# Mutating a Nanobody Interface Against a Mop Domain-Containing Protein

The target is a Mop domain-containing protein from Oceanospirillaceae, and the binder is a nanobody.

Target sequence: MMKAVYPIVAKPRMQKARFKSSARNQYSGQVMFMVTEGELVHTRLQLPSGYVIQALLTRASAEAMALKVGGVVSALFKAASVELLLDPHLELEISNQWWGEVTHIVEGNVRDEVTLRIAPEVEITALVNADFCRQQHLYKGDAACAVFSASSVILLTLAWED

Starting nanobody, the first baseline: QVQLVESGGGLVQAGGSLRLSCAASGRTDNILAMGWFRQAPGKEREFVAAIYWITGSTYYADSVKGRFTISRDNAKNTVYLQMNSLKPEDTAVYYCAAILISEVGAGIKQRTYWGQGTQVTVSS

In silico complex, binder last:
Amino acid sequence: MMKAVYPIVAKPRMQKARFKSSARNQYSGQVMFMVTEGELVHTRLQLPSGYVIQALLTRASAEAMALKVGGVVSALFKAASVELLLDPHLELEISNQWWGEVTHIVEGNVRDEVTLRIAPEVEITALVNADFCRQQHLYKGDAACAVFSASSVILLTLAWED
Amino acid sequence: QVQLVESGGGLVQAGGSLRLSCAASGRTDNILAMGWFRQAPGKEREFVAAIYWITGSTYYADSVKGRFTISRDNAKNTVYLQMNSLKPEDTAVYYCAAILISEVGAGIKQRTYWGQGTQVTVSS
Repeated sequence: MMKAVYPIVAKPRMQKARFKSSARNQYSGQVMFMVTEGELVHTRLQLPSGYVIQALLTRASAEAMALKVGGVVSALFKAASVELLLDPHLELEISNQWWGEVTHIVEGNVRDEVTLRIAPEVEITALVNADFCRQQHLYKGDAACAVFSASSVILLTLAWED
Repeated sequence: QVQLVESGGGLVQAGGSLRLSCAASGRTDNILAMGWFRQAPGKEREFVAAIYWITGSTYYADSVKGRFTISRDNAKNTVYLQMNSLKPEDTAVYYCAAILISEVGAGIKQRTYWGQGTQVTVSS
């Protein structure tokens, strides 16, 4: 399945904040759905763009943040928690699967940082093993699917403290 | 580690407009959100508006919706509050606030920083 493709050198234009190794994807949205099953709460968050993030929280966490349908929250997850799927025919049982186009690749010695544009105002970043892009011949302009589990998503409400 | 400096307050007649600015300096890498609060004499400080730093999503108190607009300029680390159709009940000291996040163990911790405040007085 390998194509002979010449690499396109992507110019790095964005340096993520120093927070990039621990929380690299951040979105704001409204809780549209919640269901409690035992000690777990399944949550669906809708972004202004219409895209949905599924998150899985403990009941304790949901209660501590007073999470409710209609509430506005921030969703955060690490770029390292995002995997890339290139085969559109492969079906996965993973809650969040976002197809997009590669817009940036920043190559590193250990990790490559890959950014996908999912929609005009929705981007997602994956931090993959340094060999991945070379082995898969993944370049700017190629299609890829960002895959991340509901349990990787951290939900926050803003806590303004004195 | 973050300092917030407000400007733009003053005296204005009812129906008028003011634009507040708040510049953040210091360690600004981890700003989650910035916002505005206000406190009138003898009252508790109340939420006015907030903006998520990276996404630009905005939130407003019901009392100011349609009249106030929060915006930001990430390059200047500055948040703005455009206040239109001002009423005497908008008279207050307006405080800029920023929430920064950090990792603590496996979790995320939020810390709030406050500016010194700027007086807005709306005369009838």

Every structure and every effect described here is computed, and no binding has been measured. Residues are numbered sequentially along each chain, not by an antibody scheme.

1. The first variant carries the mutations I54H, in CDR2, and I108A, in CDR3. The calculation is indifferent to the pair, so the starting design remains the baseline. I54 only grazes Q26 of the target, whereas H54 rests against it. At the other site, I108 lies on the target's L156, and A108 makes only light contact with I154 and L156. A plausible reading is that the contact gained at 54 offsets the side-chain bulk lost at 108.

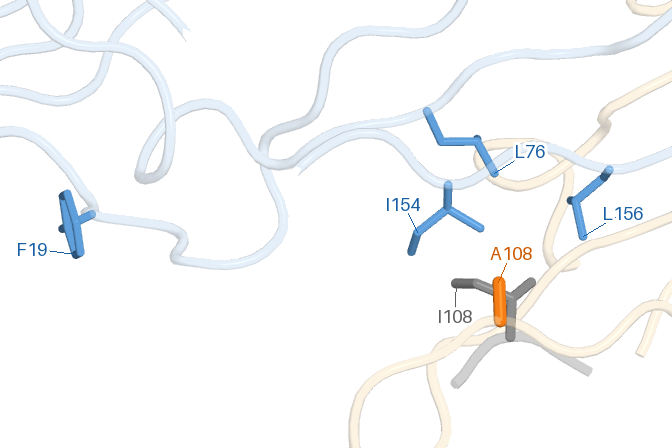
Close-up of I108A with target residues F19, L76, I154 and L156; the old side chain is gray, the new one orange and the target's residues blue. The close-ups each come from a single predicted structure, whose polar contacts are dashed; the description keeps to bonds found in a majority of the models.

2. The next variant joins Y52F and S57F, both in CDR2. It is predicted to bind more tightly than the baseline, and it becomes the new one. Y52 touches the target's S74 and L158; F52 keeps both and adds S28, V72 and V73. S57 merely brushes S28, while F57 lies against S28, G29, P48 and V72. The likely reason is that two nonpolar aromatic rings cover more of this partly greasy surface, though the variant doesn't show how much each contributes.

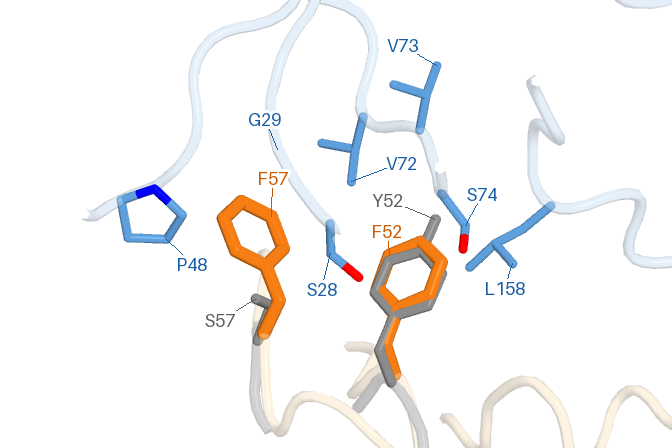
Close-up of Y52F and S57F with target residues S28, G29, P48, V72, V73, S74 and L158.

3. Here I54F in CDR2 is paired with A97D in CDR3. The calculation strongly disfavors the variant, and the baseline stands. In the baseline, I54 sits against Q26 of the target and A97 against W160. The variant yields no reliable arrangement of the two proteins, so it has no new contacts to read. One possible cause is the charge that aspartate places where a small, nonpolar alanine meets a tryptophan, but the part played by I54F can't be separated out.

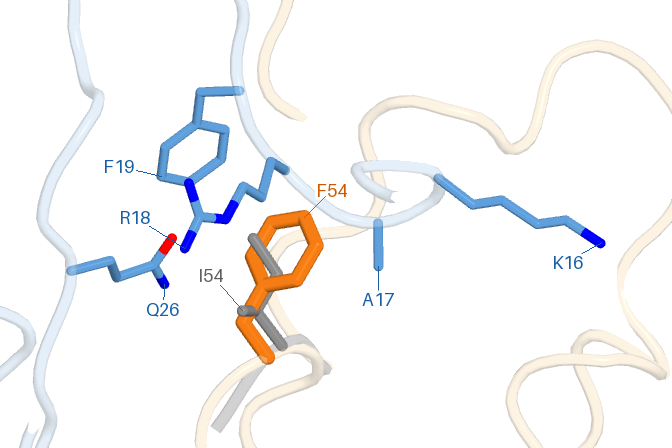
Close-up of I54F, with the variant laid onto the earlier design's pose, and target residues K16, A17, R18, F19 and Q26.

4. This variant combines A50K and T55W, both in CDR2. It is predicted to bind far more weakly, and the baseline is unchanged. A50 is a small residue against the target's W160. T55 touches Q26, Y27 and S28 and also hydrogen-bonds to S28. With both replaced, the model again finds no dependable pose. Both new side chains are much larger than the old ones, so crowding is a reasonable inference, but the fault could lie with either or both.

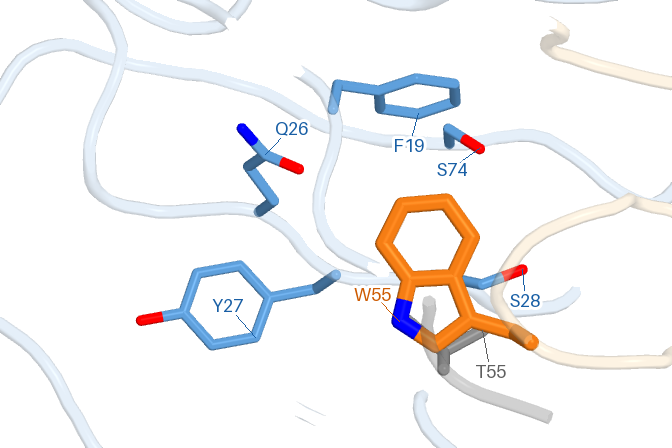
Close-up of T55W with target residues F19, Q26, Y27, S28 and S74.

5. F52L in CDR2 and I108Y in CDR3 come next. The pair is disfavored by the calculation, and the baseline is kept. F52 spans the target's S28, V72, V73, S74 and L158, but L52 holds only S28 and L158. I108 has light contact with L76 and L156, while Y108 settles on I154. Nearby, the binder's W114 gains W160 and F57 loses G29. Leucine is smaller than phenylalanine and has no ring, which may explain the shrunken contact at 52. The effect of I108Y remains unresolved.

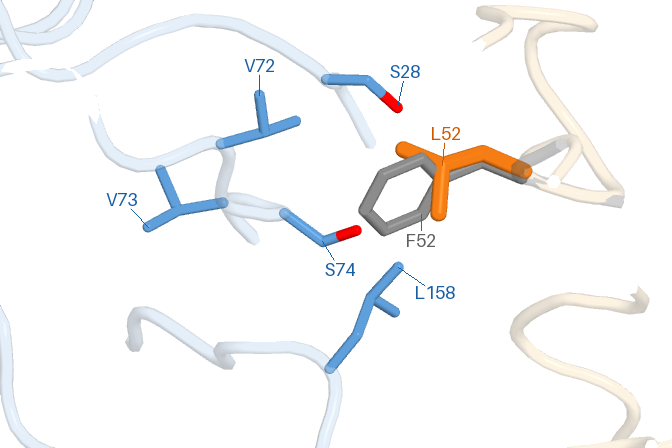
Close-up of F52L with target residues S28, V72, V73, S74 and L158.

6. L32F in CDR1 now appears with Q110P in CDR3. The predicted effect is negligible, and the baseline stays in place. L32 touches L158 of the target, whereas F32 turns to S74 and L156. The side chain of Q110 hydrogen-bonds to the backbone of T157 and A159; P110, which has no amide in its side chain, makes no lasting contact. A33 also loses L158 and W160, and Y59 loses L158. So many losses would suggest a weaker variant, and the contacts don't explain why the result is even.

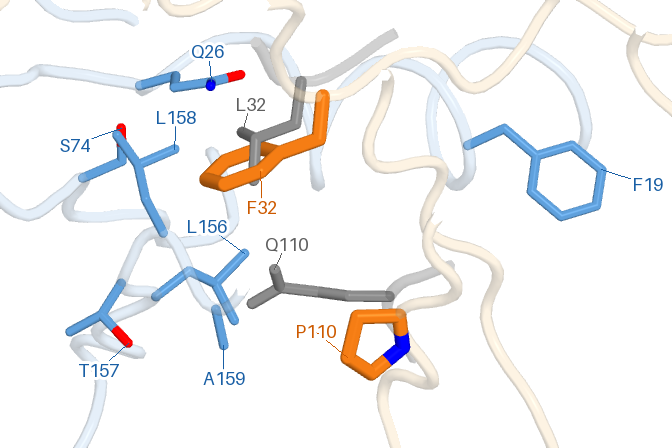
Close-up of L32F and Q110P with target residues F19, Q26, S74, L156, T157, L158 and A159.

7. Two CDR2 mutations, F57Y and Y59D, make up this variant. It is predicted to bind far more tightly and becomes the new baseline. Y57 has the same neighbors on the target as F57: S28, G29, P48 and V72. Y59 touches V72 and L158, and D59 keeps only V72. Elsewhere, the binder's L32 gains L156 while A33 loses W160. These modest changes don't account for so large a gain, and it belongs to the pair, since neither mutation is tested alone.

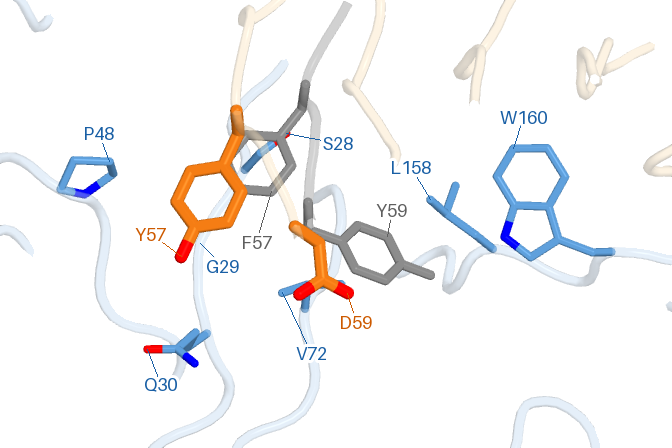
Close-up of F57Y and Y59D with target residues S28, G29, Q30, P48, V72, L158 and W160.

8. The variant with Y57S in CDR2 and V104E in CDR3 follows. The calculation strongly disfavors it, leaving the baseline as it was. Y57 lies across the target's S28, G29, P48 and V72, but S57 just grazes S28. Position 104 has no steady contact with the target before or after. The whole predicted pose moves, and D59 loses V72. Serine is probably too small to fill the space the tyrosine ring occupied, although the new charge at 104 could also contribute.

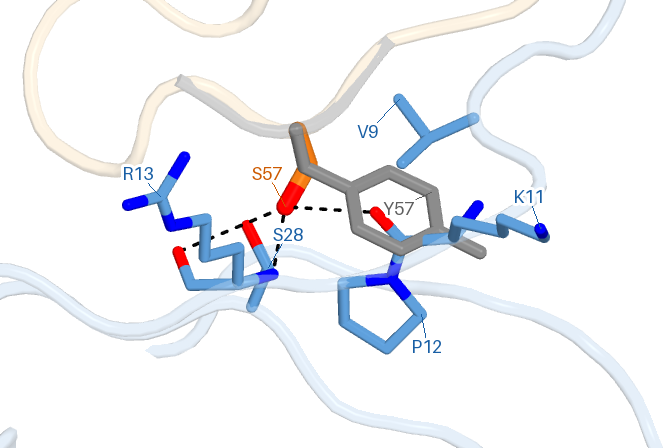
Close-up of Y57S, with the old binder laid onto the new pose, and target residues V9, K11, P12, R13 and S28.

9. Y57S returns, this time beside K109R in CDR3. Again the variant is predicted to bind far more weakly, and the baseline holds. S57 has only slight contact with S28 and P48 of the target, in place of the four neighbors of Y57. Neither K109 nor R109 touches the target steadily, and both are positively charged. L32 loses L156, and D59 loses V72. The small, polar serine is the likelier culprit, because it is common to both variants and its new partner is a mild change.

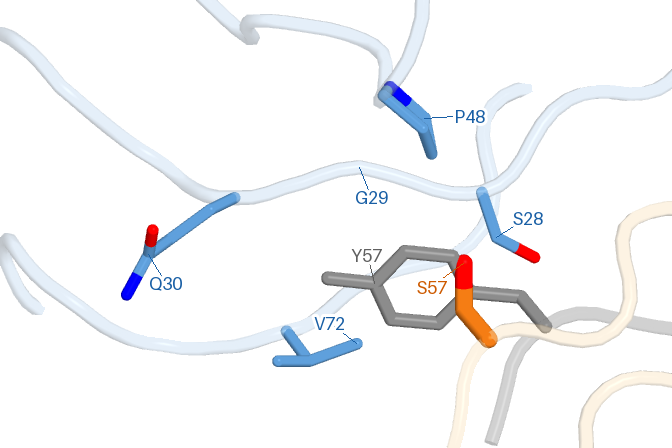
Close-up of Y57S with target residues S28, G29, Q30, P48 and V72.

10. R27S and G35R, both in CDR1, are made together. The calculation strongly disfavors them, and the baseline remains. R27 has no steady contact with the target, and G35 lightly touches W160. The variant gives no trustworthy pose, so its contacts can't be compared. Arginine is far bulkier than glycine, which has no side chain, so crowding near W160 is a fair suspicion. R27S is not ruled out as a contributor.

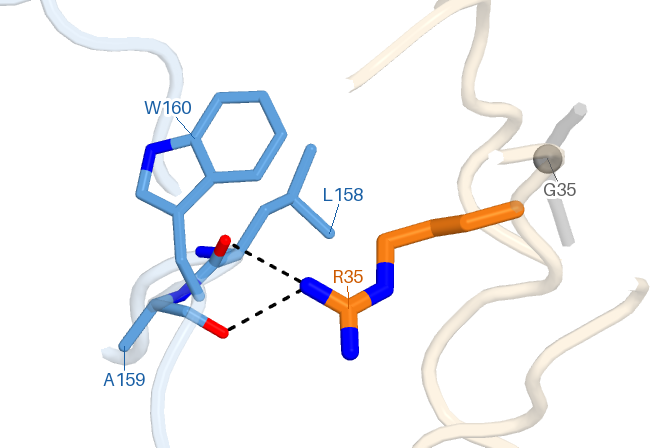
Close-up of G35R with target residues L158, A159 and W160.

11. T55R in CDR2 is combined with I99F in CDR3. The variant is predicted to bind far more weakly, and the baseline carries on. T55 rests on the target's Y27 and S28 and hydrogen-bonds to S28, while I99 covers L158, A159 and W160. Once both are changed, no arrangement is predicted with confidence. Arginine is longer than threonine and brings a charge, which may not suit this close contact. The share due to I99F is unknown.

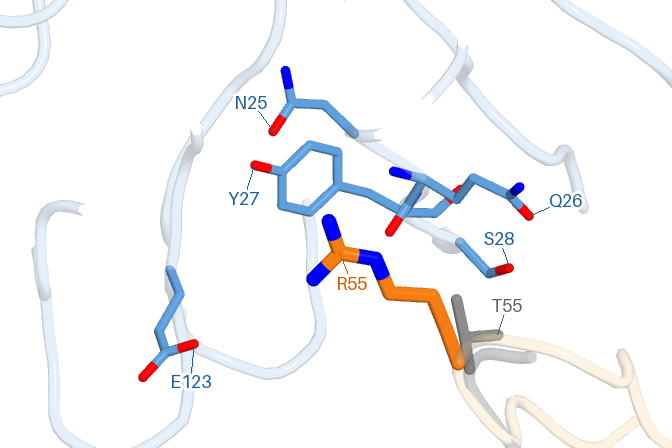
Close-up of T55R, with the variant laid onto the earlier design's pose, and target residues N25, Q26, Y27, S28 and E123.

12. This variant pairs N30Y in CDR1 with T112V in CDR3. It is disfavored by the calculation, and the baseline is retained. N30 only brushes K20 of the target, while Y30 lies on F19 and hydrogen-bonds to Q26. The side chain of T112 hydrogen-bonds to the backbone of A159 and E161 and touches W160 and E161; V112 keeps only W160. Q110 also loses its hydrogen bond to A159. Valine resembles threonine in size but lacks the hydroxyl, so the lost hydrogen bonds may outweigh the contacts gained at 30.

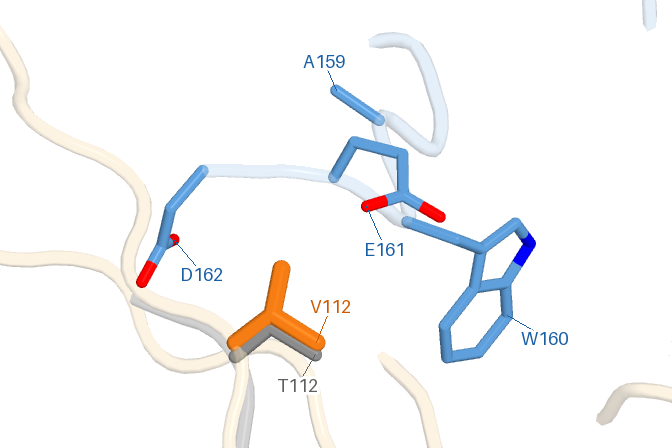
Close-up of T112V with target residues A159, W160, E161 and D162.

13. L32F in CDR1 and Y57F in CDR2 are introduced together. The calculation favors the variant, which becomes the new baseline. L32 touches L156 and L158 of the target, whereas F32 touches S74 and L156. F57 keeps every neighbor of Y57: S28, G29, P48 and V72. A33 loses L158. The hydroxyl at 57 therefore seems dispensable here, but the contacts don't show where the gain comes from, and the two mutations share it.

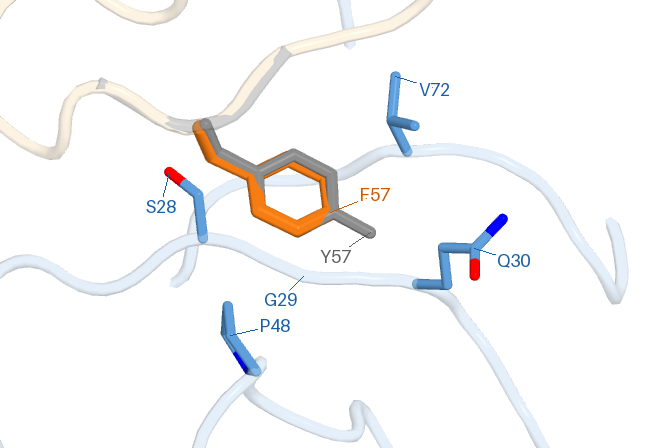
Close-up of Y57F with target residues S28, G29, Q30, P48 and V72.

14. The mutations F32H, in CDR1, and I54Y, in CDR2, are tried next. This variant is predicted to bind more weakly, so the baseline does not change. F32 sits against the target's S74 and L156, and H32 keeps only L156. I54 rests on Q26, but Y54 moves to F19. Histidine is more polar than phenylalanine and may suit the greasy L156 less well. I54Y could be equally responsible.

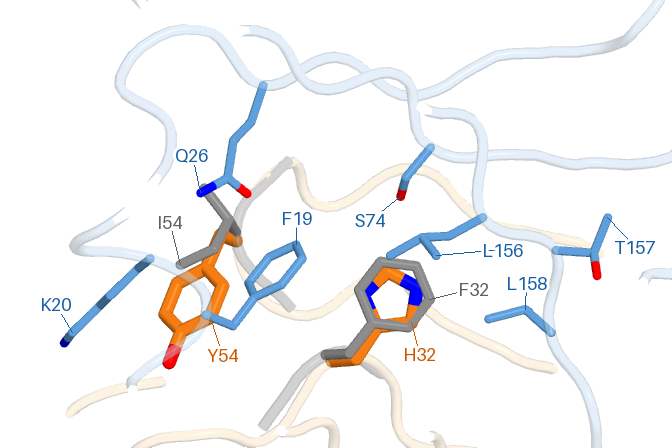
Close-up of F32H and I54Y with target residues F19, K20, Q26, S74, L156, T157 and L158.

15. F57D in CDR2 accompanies Q110R in CDR3. The pair is strongly disfavored, and the baseline stays. F57 covers the target's S28, G29, P48 and V72; D57 reaches only S28, to which it hydrogen-bonds. R110 keeps the hydrogen bond to the backbone of T157 but loses the one to A159. D59 loses V72 and I99 loses A159. The binder does gain a salt bridge from E103 to R24, and T112 and W114 both gain W160. A small, charged side chain probably can't replace the ring at 57, and these gains don't make up for it.

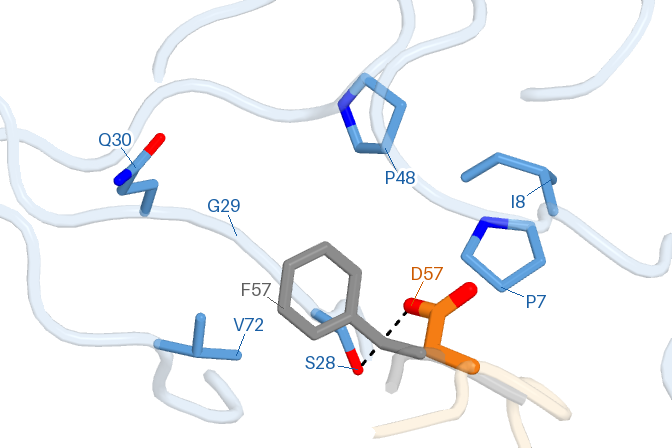
Close-up of F57D with target residues P7, I8, S28, G29, Q30, P48 and V72.

16. F52M and F57L, both in CDR2, form the last variant. It is predicted to bind far more weakly, and the baseline is kept. F52 touches S28, V72, V73, S74 and L158 of the target, but M52 holds only V72 and L158. L57 keeps S28, G29 and V72 and loses P48. E103 gains S21, while T55 loses Y27 and Q110 loses its hydrogen bond to A159. Both new residues are nonpolar, so greasiness alone seems insufficient, and the flat aromatic rings may matter here.

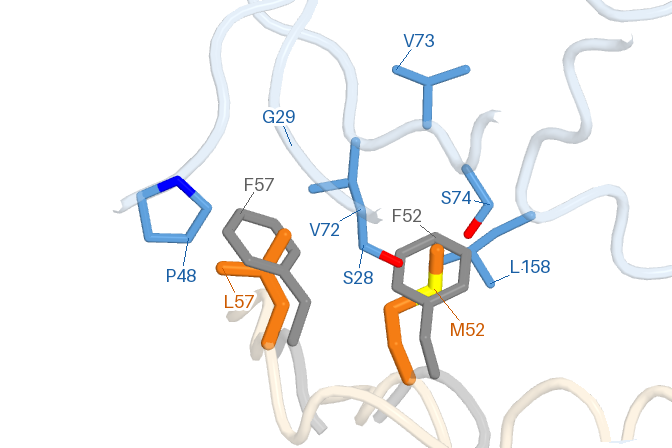
Close-up of F52M and F57L with target residues S28, G29, P48, V72, V73, S74 and L158.

The overall best design is the variant from paragraph 13. It differs from the starting nanobody by L32F, Y52F, S57F and Y59D, and it is predicted to bind far more tightly.

Final nanobody: QVQLVESGGGLVQAGGSLRLSCAASGRTDNIFAMGWFRQAPGKEREFVAAIFWITGFTDYADSVKGRFTISRDNAKNTVYLQMNSLKPEDTAVYYCAAILISEVGAGIKQRTYWGQGTQVTVSS

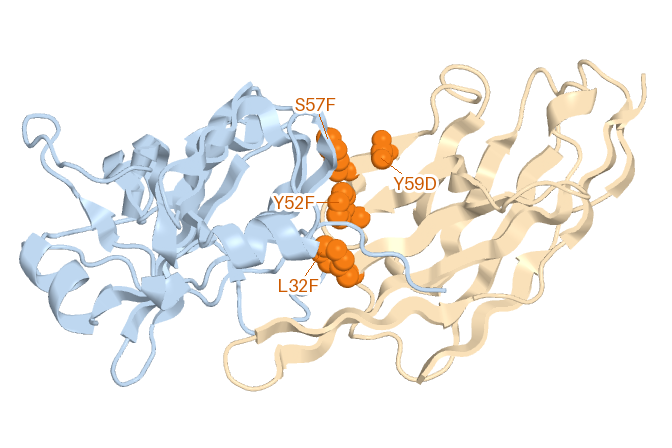
The whole final complex, with the target pale blue, the binder pale orange and the side chains that differ from the start shown as orange spheres.

**What this target wants from a binder**

The predictions favor a broad CDR2 surface built on aromatic rings. Position 57 has the clearest evidence: phenylalanine and tyrosine both appear in favored variants, while serine, aspartate and leucine appear only in strongly disfavored ones. Position 52 also seems to want phenylalanine, since leucine and methionine shrink its contact, though each was tested with a partner. Aspartate at 59 belongs to a strongly favored pair, but its own effect is unproven.

In CDR1, phenylalanine at 32 fits well against S74 and L156, and histidine looks less suitable. At 54, isoleucine or histidine is tolerated, whereas the variants with phenylalanine or tyrosine do worse. Position 108 seems forgiving of alanine, and the case against tyrosine there is uncertain.

Around W160, the predictions favor keeping G35, A50 and A97 small and uncharged. T55, beside Y27 and S28, is also best left compact. Threonine at 112 appears useful for its hydrogen bonds to the target's backbone. Glutamine at 110 makes similar bonds, but its value is unclear, because the variant with proline there holds even.

The things to avoid are large or charged side chains in the tight spots near W160 and S28, and small or polar ones at 57. Most mutations were tested in pairs, so these remain computed tendencies, not rules.